Editing a minibinder against UvrABC system protein C

The target is UvrABC system protein C from Planococcus, possibly a single domain of it: MKEKIHELLKKENYAFDNENWKSIENVPFLLNDETTKLLNKIKLNMGMAKGIYIFCDSNQNILYIGKGAPIYNRIRRHFAKLKKATHAPHGFFQAIQSPITIHWVEIEQPEKREIVEHMLAYTLEPVYKKWYVG

The starting design is a minibinder of 63 residues: MSENEKKGIRPVELTKEIVKMIYKDNGGKITAENLIFIIDIILTLIKDKSIGKPVLKYLKEKN

Backbone model:
């Protein structure tokens, strides 16, 4: 499969580029007395990196795709949303019942982050539809 | 459709085709390794700055 994809990229005159993608596995996405320690651990892991992040559930479903400058501030805000009393359909994050994996990559350039976020949303079709209003 | 608009379409639709191939080869799932590969593909396909605005315009119409 990867060989076939590399040949397709070569035929389309694309030179393959490589980036450092990182993951934080088994993140309990809930509020309890361990949440502050968890957020500090996440911050130590990703620092103040600017880029793209993805939430996946334990079944590898793509739940949410976002960007941040820095990413950590966005992660912290998503945890904060868990304490809100919500009614459907705005309770997406409160409905996550299992640990998540946070995948992330550092992308310094704002325009590139915006393009990557939209491309991932179109191609991966995350469960949460960020720009959908209907 | 202008030539500039066409330049924005191909990288996006090629990425969609490739992602579909990966899902099919992987039993309808995406692994962490597959996500790394997809990101590398996207960054490769948008490396030329001249297509960035057309690509983003097309993506915003799709999303």
């Amino acid at each position: 499969m990867k060989e076939k994809i590399h040949e397709l990229l070569k035929k389309e005159n694309y030179a393959f580029d490589n980036e450092n993608w990182k993951s934080i596995e088994n993140v309990p996405f809930l509020l309890n007395d361990e949440t502050t320690k968890l957020l500090n651990k996440i911050k130590l892991n990703m620092g103040m990196a600017k880029g793209i992040y993805i939430f996946c559930d334990s079944n590898q479903n793509i739940l949410y795709i976002g960007k941040g400058a820095p990413i950590y501030n966005r992660i912290r805000r998503h945890f904060a949303k868990l304490k809100k009393a919500t009614h459907a359909p705005h309770g997406f994050f409160q409905a996550i019942q299992s640990p998540i994996t946070i995948h992330w990559v550092e992308i310094e350039q704002p325009e590139k982050r915006e393009i990557v976020e939209h491309m991932l949303a179109y191609t991966l079709e995350p469960v949460y539809k960020k720009w959908y209003v209907g | 459709m202008s030539e500039n608009e066409k330049k924005g379409i191909r990288p996006v639709e090629l990425t969609k085709e490739i992602v579909k191939m990966i899902y099919k080869d992987n039993g309808g799932k995406i692994t962490a390794e597959n996500l790394i590969f997809i990101i590398d593909i996207i960054l490769t396909l948008i490396k030329d700055k001249s297509i960035g605005k057309p690509v983003l315009k097309y993506l915003k119409e799709k999303n």

The binder lays three helices over a largely hydrophobic site. Helix 1 runs past target I5, L8, M119 and T123. Helix 2 covers target L9, F16, W21 and L120, and helix 3 lies along target I115, H118 and Y122. Salt bridges link binder R10, E33 and K60 to target E12, K2 and E114, respectively. All structures and binding effects here are predictions, and experiments might show something different.

The starting design serves as the running best until a candidate outranks it. The first candidate, I18L, ranks far worse. In helix 1, binder I18 rests against target I5 and L8, but with leucine there is no reliable model of the complex. The two side chains are equally large and both hydrophobic, so the position of the branch may matter.

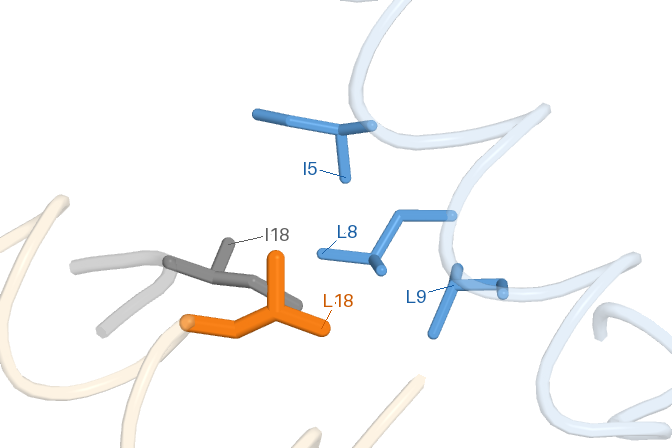
I18L is overlaid on the earlier pose, with the old side chain gray, the new one orange, and target I5, L8 and L9 blue. Dashes in these pictures mark polar contacts in a single prediction; the text counts only contacts that most of the models share.

Combining L45R with L59K gives a far worse rank. Binder L45 in helix 2 meets target L9 and Y14, while binder L59 in helix 3 meets target H118, M119 and Y122. The candidate has no dependable placement. Each edit puts a charge into a hydrophobic contact, and either could be responsible.

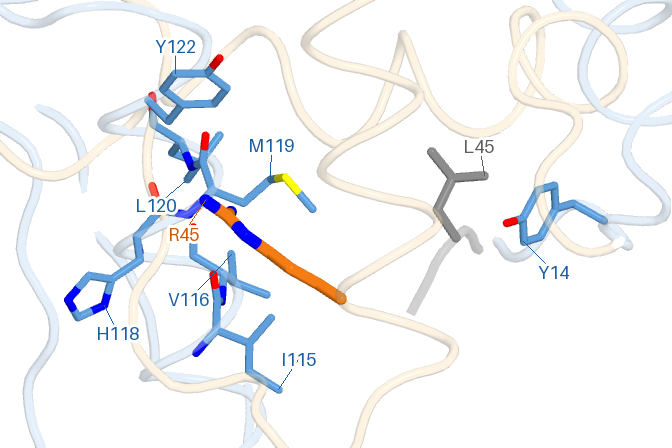
L45R is laid onto the earlier pose, in a view including target Y14, M119 and Y122.

A32V with I39T, both in helix 2, ranks far worse. Binder A32 only grazes target H103, whereas binder I39 sits against target W21 and L120. A smaller, more polar threonine might cover that patch poorly, but the new arrangement is uncertain and the valine may contribute.

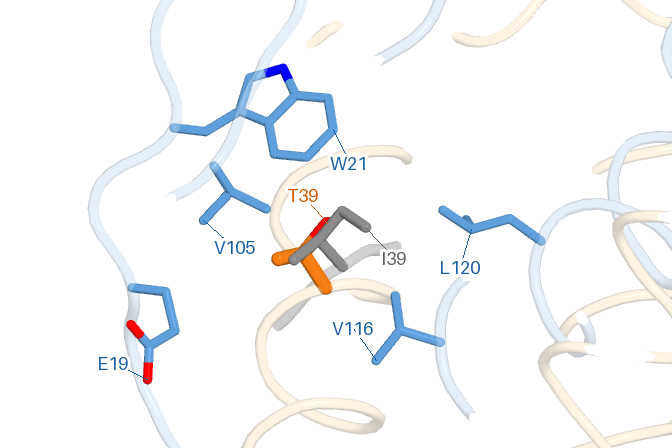
I39T is superimposed on the earlier pose near target W21, V116 and L120.

The candidate with L45F and K62R ranks about the same and is not kept. Binder F45 still meets target L9 and Y14, and binder R62 in helix 3 lies on target Y122 as the lysine did. Elsewhere, binder L35 gains target L124 and binder I46 gains target K112, while binder I18 loses target L8. Both edits preserve chemical character, which probably explains the tolerance.

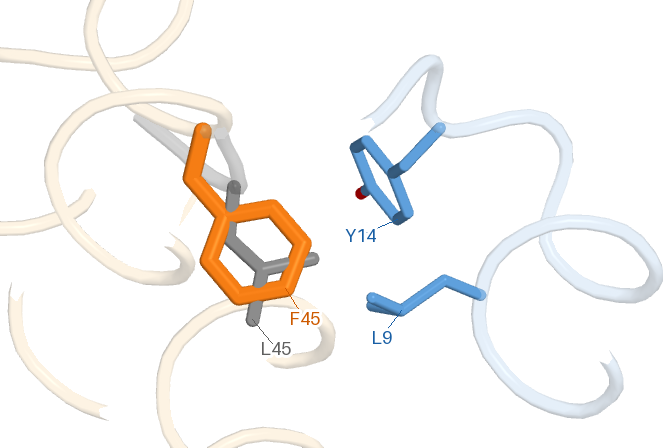
L45F appears beside target L9 and Y14.

With D40H and T44M, the design ranks far worse. Both original helix 2 residues touch target F16 and form hydrogen bonds to the target backbone, binder D40 at target E19 and binder T44 at target D17. The candidate's binding mode is unresolved. Larger side chains may disrupt these close polar contacts, though their separate effects are unknown.

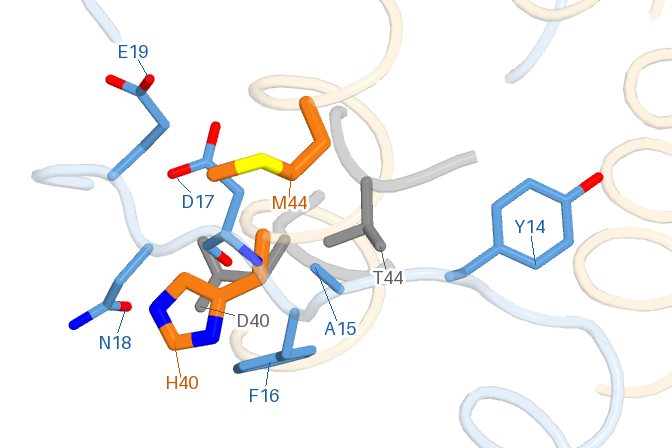
D40H and T44M are overlaid on the earlier pose along target Y14 to E19.

L35F together with K62Q ranks far worse. Binder L35 in helix 2 nestles against target I54 and H103, and binder K62 leans on target Y122. A rigid ring could crowd the first site, or the lost charge could matter at the second. No trustworthy complex emerges to distinguish these possibilities.

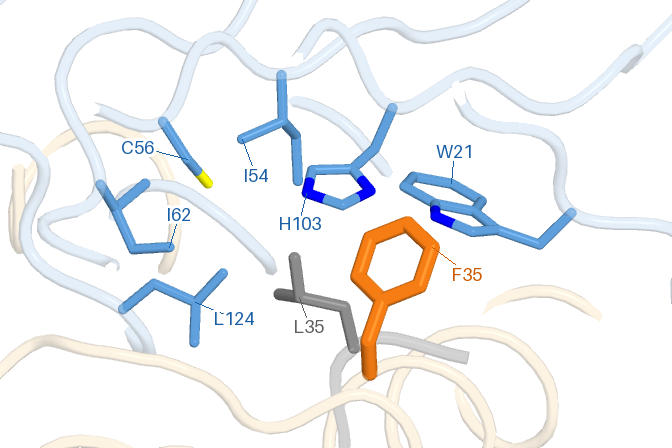
L35F is laid onto the earlier pose among target W21, I54 and H103.

Pairing I41S with K62M also ranks far worse. Binder I41 in helix 2 contacts target L9, and serine offers much less nonpolar surface. Methionine could in principle still lie on target Y122, but the candidate cannot be placed reliably, and neither edit can be blamed alone.

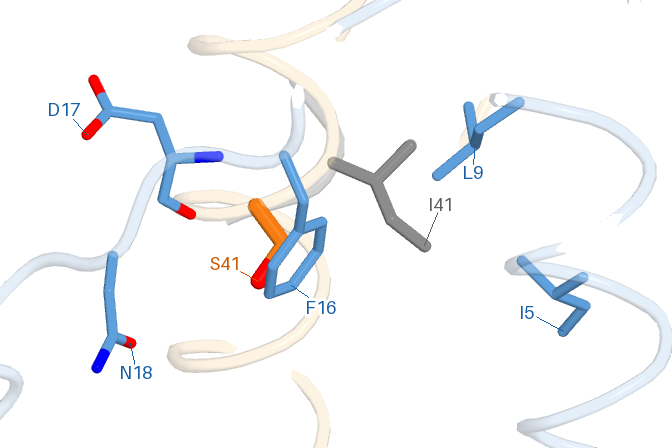
I41S is superimposed on the earlier pose near target I5, L9 and F16.

K60Q leaves the rank about the same and is not carried forward. In helix 3, binder K60 forms a salt bridge with target E114 and rests on target H118. Glutamine only brushes them, which suggests that these contacts add little to predicted binding. Salt bridges often yield little net gain because water competes for both charges.

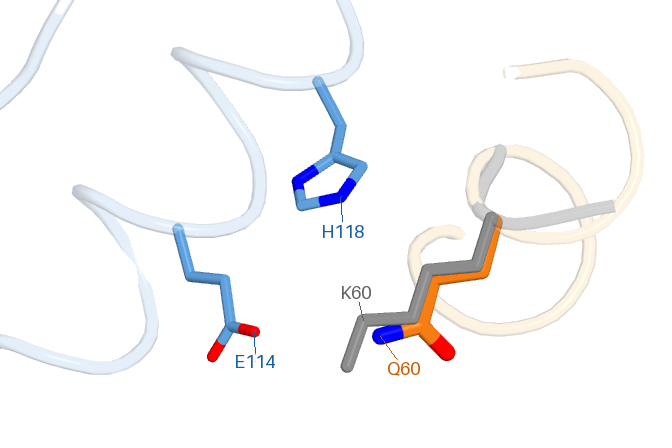
K60Q is shown with target E114 and H118.

The next candidate, M21Y with I38M, ranks far worse. Binder M21 in helix 1 lies against target M1 and K4, while binder I38 in helix 2 hardly reaches target L120 and L124. Tyrosine might fit poorly, or methionine might disturb the binder's own packing. The modelled complex is too uncertain to say.

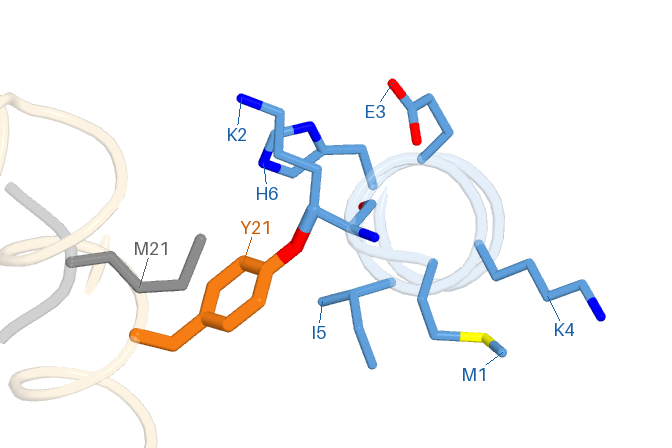
M21Y is shown beside target residues M1 to H6.

T15Y plus I42Y ranks far worse. Binder T15 in helix 1 touches target M119 and T123, and binder I42 in helix 2 touches target M119 and L120. No convincing placement is found for the candidate. Two large rings converging on the same methionine would plausibly crowd it, although one might be enough.

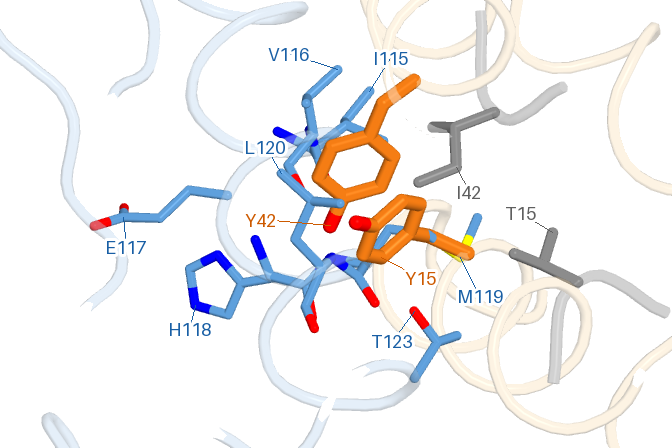
I42Y and T15Y are overlaid on the earlier pose around target M119, L120 and T123.

On its own, K16W ranks far worse. Binder K16 in helix 1 lies along target Y122 and T123, donates a hydrogen bond to the backbone of Y122, and pairs with target E125. With tryptophan the binding mode is unclear. The bulky ring probably cannot follow the path of a slender, flexible lysine.

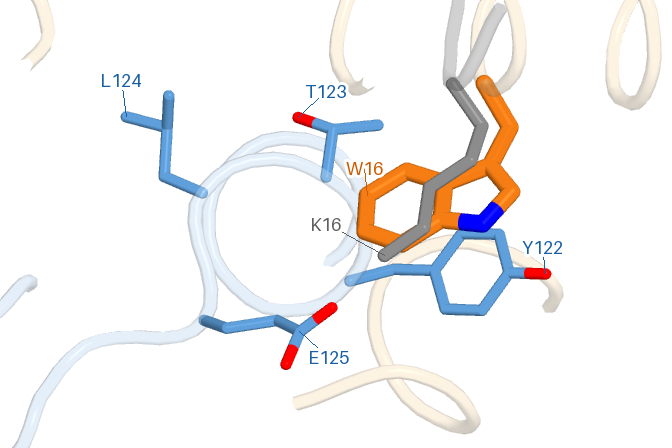
K16W is laid onto the earlier pose beside target Y122 to E125.

L59K as a single edit ranks far worse. The leucine's contacts with target H118, M119 and Y122 give way to an ill-defined complex, probably because burying a charge there is costly. This edit is enough to account for the earlier result with L45R, so the effect of that arginine remains unknown.

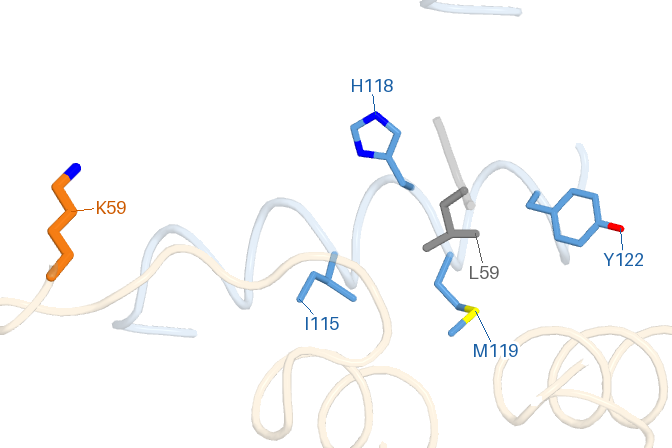
L59K is superimposed on the earlier pose near target H118, M119 and Y122.

A candidate carrying L43K and L59T ranks far worse. Binder L43 in helix 2 adjoins target E19, so a lysine might seem attractive, yet no reliable complex results. Threonine at binder position 59 would supply less hydrophobic surface to target M119 and Y122. That fits the L59K result, although L43K may share the blame.

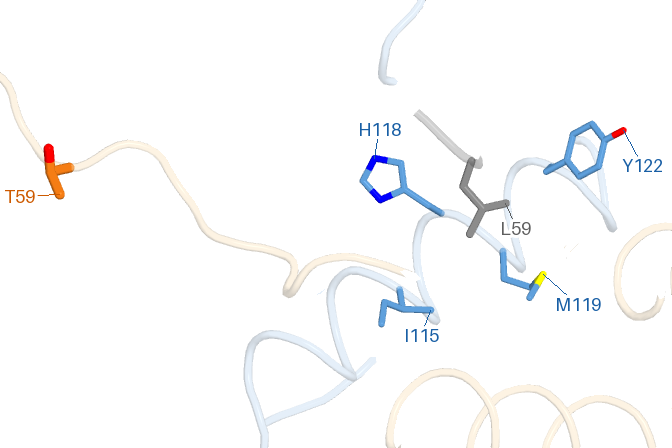
L59T is overlaid on the earlier pose with target I115, H118, M119 and Y122.

I18K ranks far worse. It brings a charge to where binder I18 meets the nonpolar target I5 and L8, and leaves the placement in doubt. Since leucine also fares badly, this position seems to need isoleucine's shape as well as its hydrophobicity.

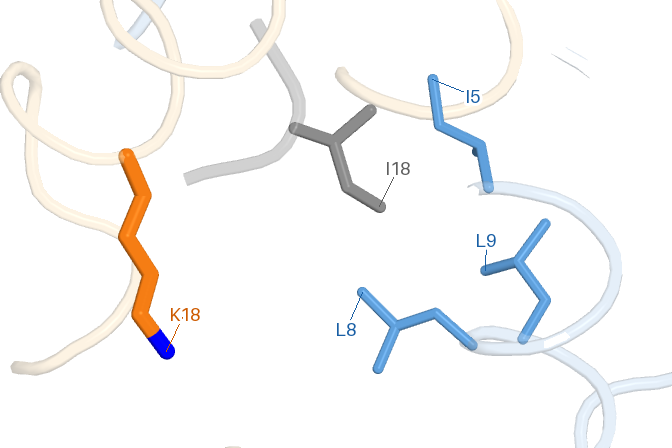
I18K is laid onto the earlier pose next to target I5, L8 and L9.

With I39L, the candidate ranks far worse. Binder I39 fits against target W21 and L120, while the leucine version has no dependable contacts to inspect. Moving the branch one carbon outward may spoil the fit. The earlier threonine keeps the branch point but is smaller and polar, so both results are consistent with a preference for isoleucine.

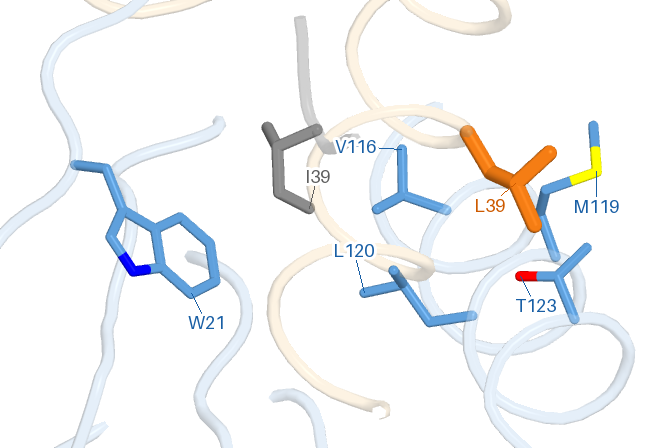
I39L is superimposed on the earlier pose among target W21, V116 and L120.

E13H combined with I30T ranks far worse. Binder E13 in helix 1 forms a hydrogen bond with target Y122, and binder I30, in a loop, skims target Q60. The new complex is poorly defined. Losing the hydrogen bond or altering the loop could each explain this.

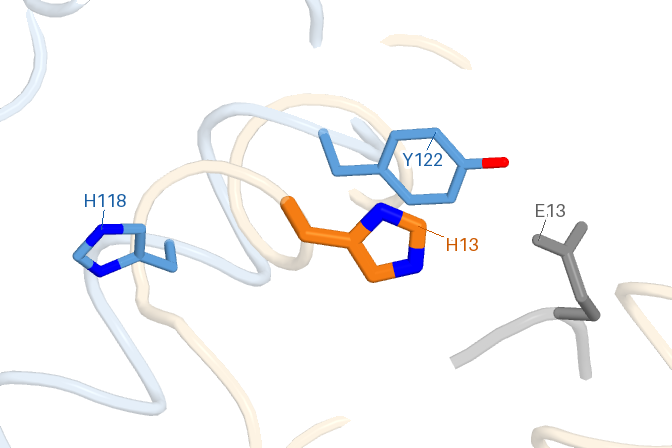
E13H is overlaid on the earlier pose near target H118 and Y122.

G52W ranks better and replaces the starting design as the running best. Binder G52 in helix 3 has no side chain and scarcely touches target E111 and I115. Tryptophan spreads across target Q109, E111, K112 and I115. The predicted gain probably comes from covering unused surface, since a broad ring can rest on both isoleucine and the carbon stems of polar side chains.

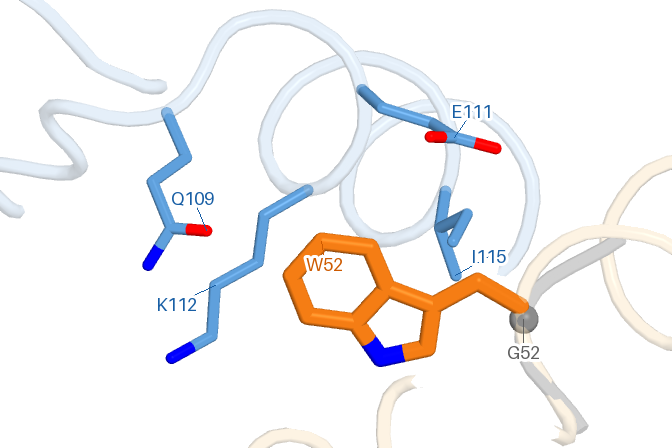
G52W is shown with target Q109, E111, K112 and I115.

Adding G8A and N63Q to the design carrying W52 gives a far better rank, and both edits are kept. Binder position 8 in helix 1 has no persistent target contact before or after. The binder's terminal N63 forms a hydrogen bond to the backbone of target H118 and lies against target H118, Y122 and W131, whereas glutamine only grazes target H118 and A121. These local contacts do not explain the gain.

Elsewhere, binder I30 now meets target W131, and binder A32 meets target C56. Binder Y23 exchanges a hydrogen bond to the backbone of target L124 for packing against that residue. Binder K16 loses its salt bridge to target E125, and binder I18 loses target L8. Alanine may steady helix 1, or the altered terminus may let the binder settle differently, but neither edit is tested alone.

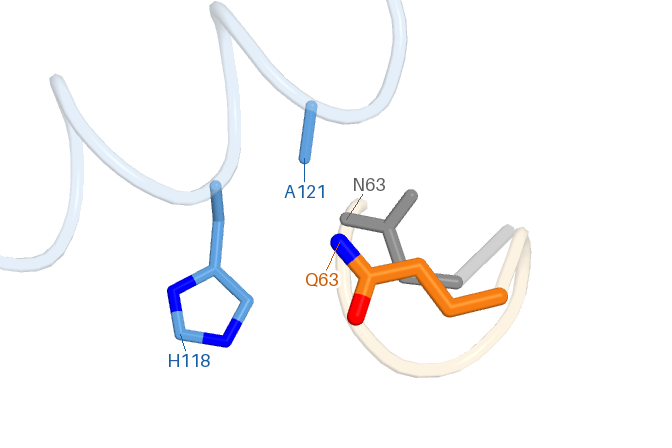
N63Q is shown near target H118 and A121, with the old binder laid onto the new pose.

The best design overall carries G8A, G52W and N63Q, and ranks far better than the start, with a confidently predicted interface.

Its sequence is: MSENEKKAIRPVELTKEIVKMIYKDNGGKITAENLIFIIDIILTLIKDKSIWKPVLKYLKEKQ

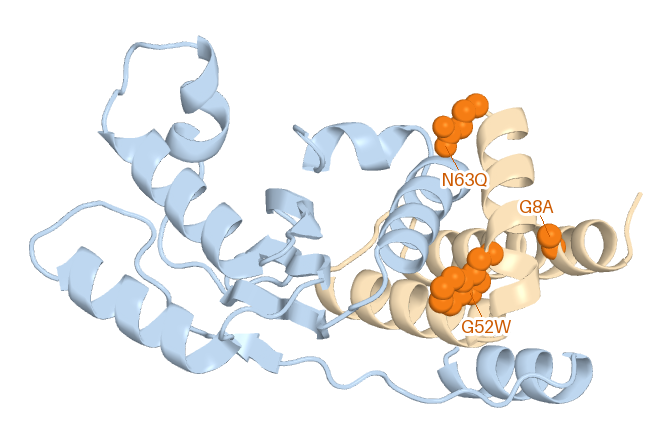
The final complex has the target in pale blue, the binder in pale orange, and the side chains that differ from the start as orange spheres.

For this target, the predictions favor a closely fitted hydrophobic interface spread over all three binder helices. Single edits support isoleucine at binder position 18 against target I5, isoleucine at 39 against target W21 and L120, and leucine at 59 against target H118, M119 and Y122. They also favor a large aromatic residue at binder position 52 beside target I115, and lysine over tryptophan at 16 beside target Y122.

Paired edits give less specific support for keeping binder T15 and I42 near target M119, the hydrophobic binder L35 and I41, and the short, polar binder D40 and T44 near target F16. Binder A8 and Q63 are favored as a pair. There is some latitude for glutamine at binder position 60, and for phenylalanine at 45 together with arginine at 62. The predictions argue against charge at binder positions 18 and 59, and against treating leucine as interchangeable with isoleucine at 18 and 39. They favor added bulk where target surface lies uncovered, and generally disfavor it where the fit is already close.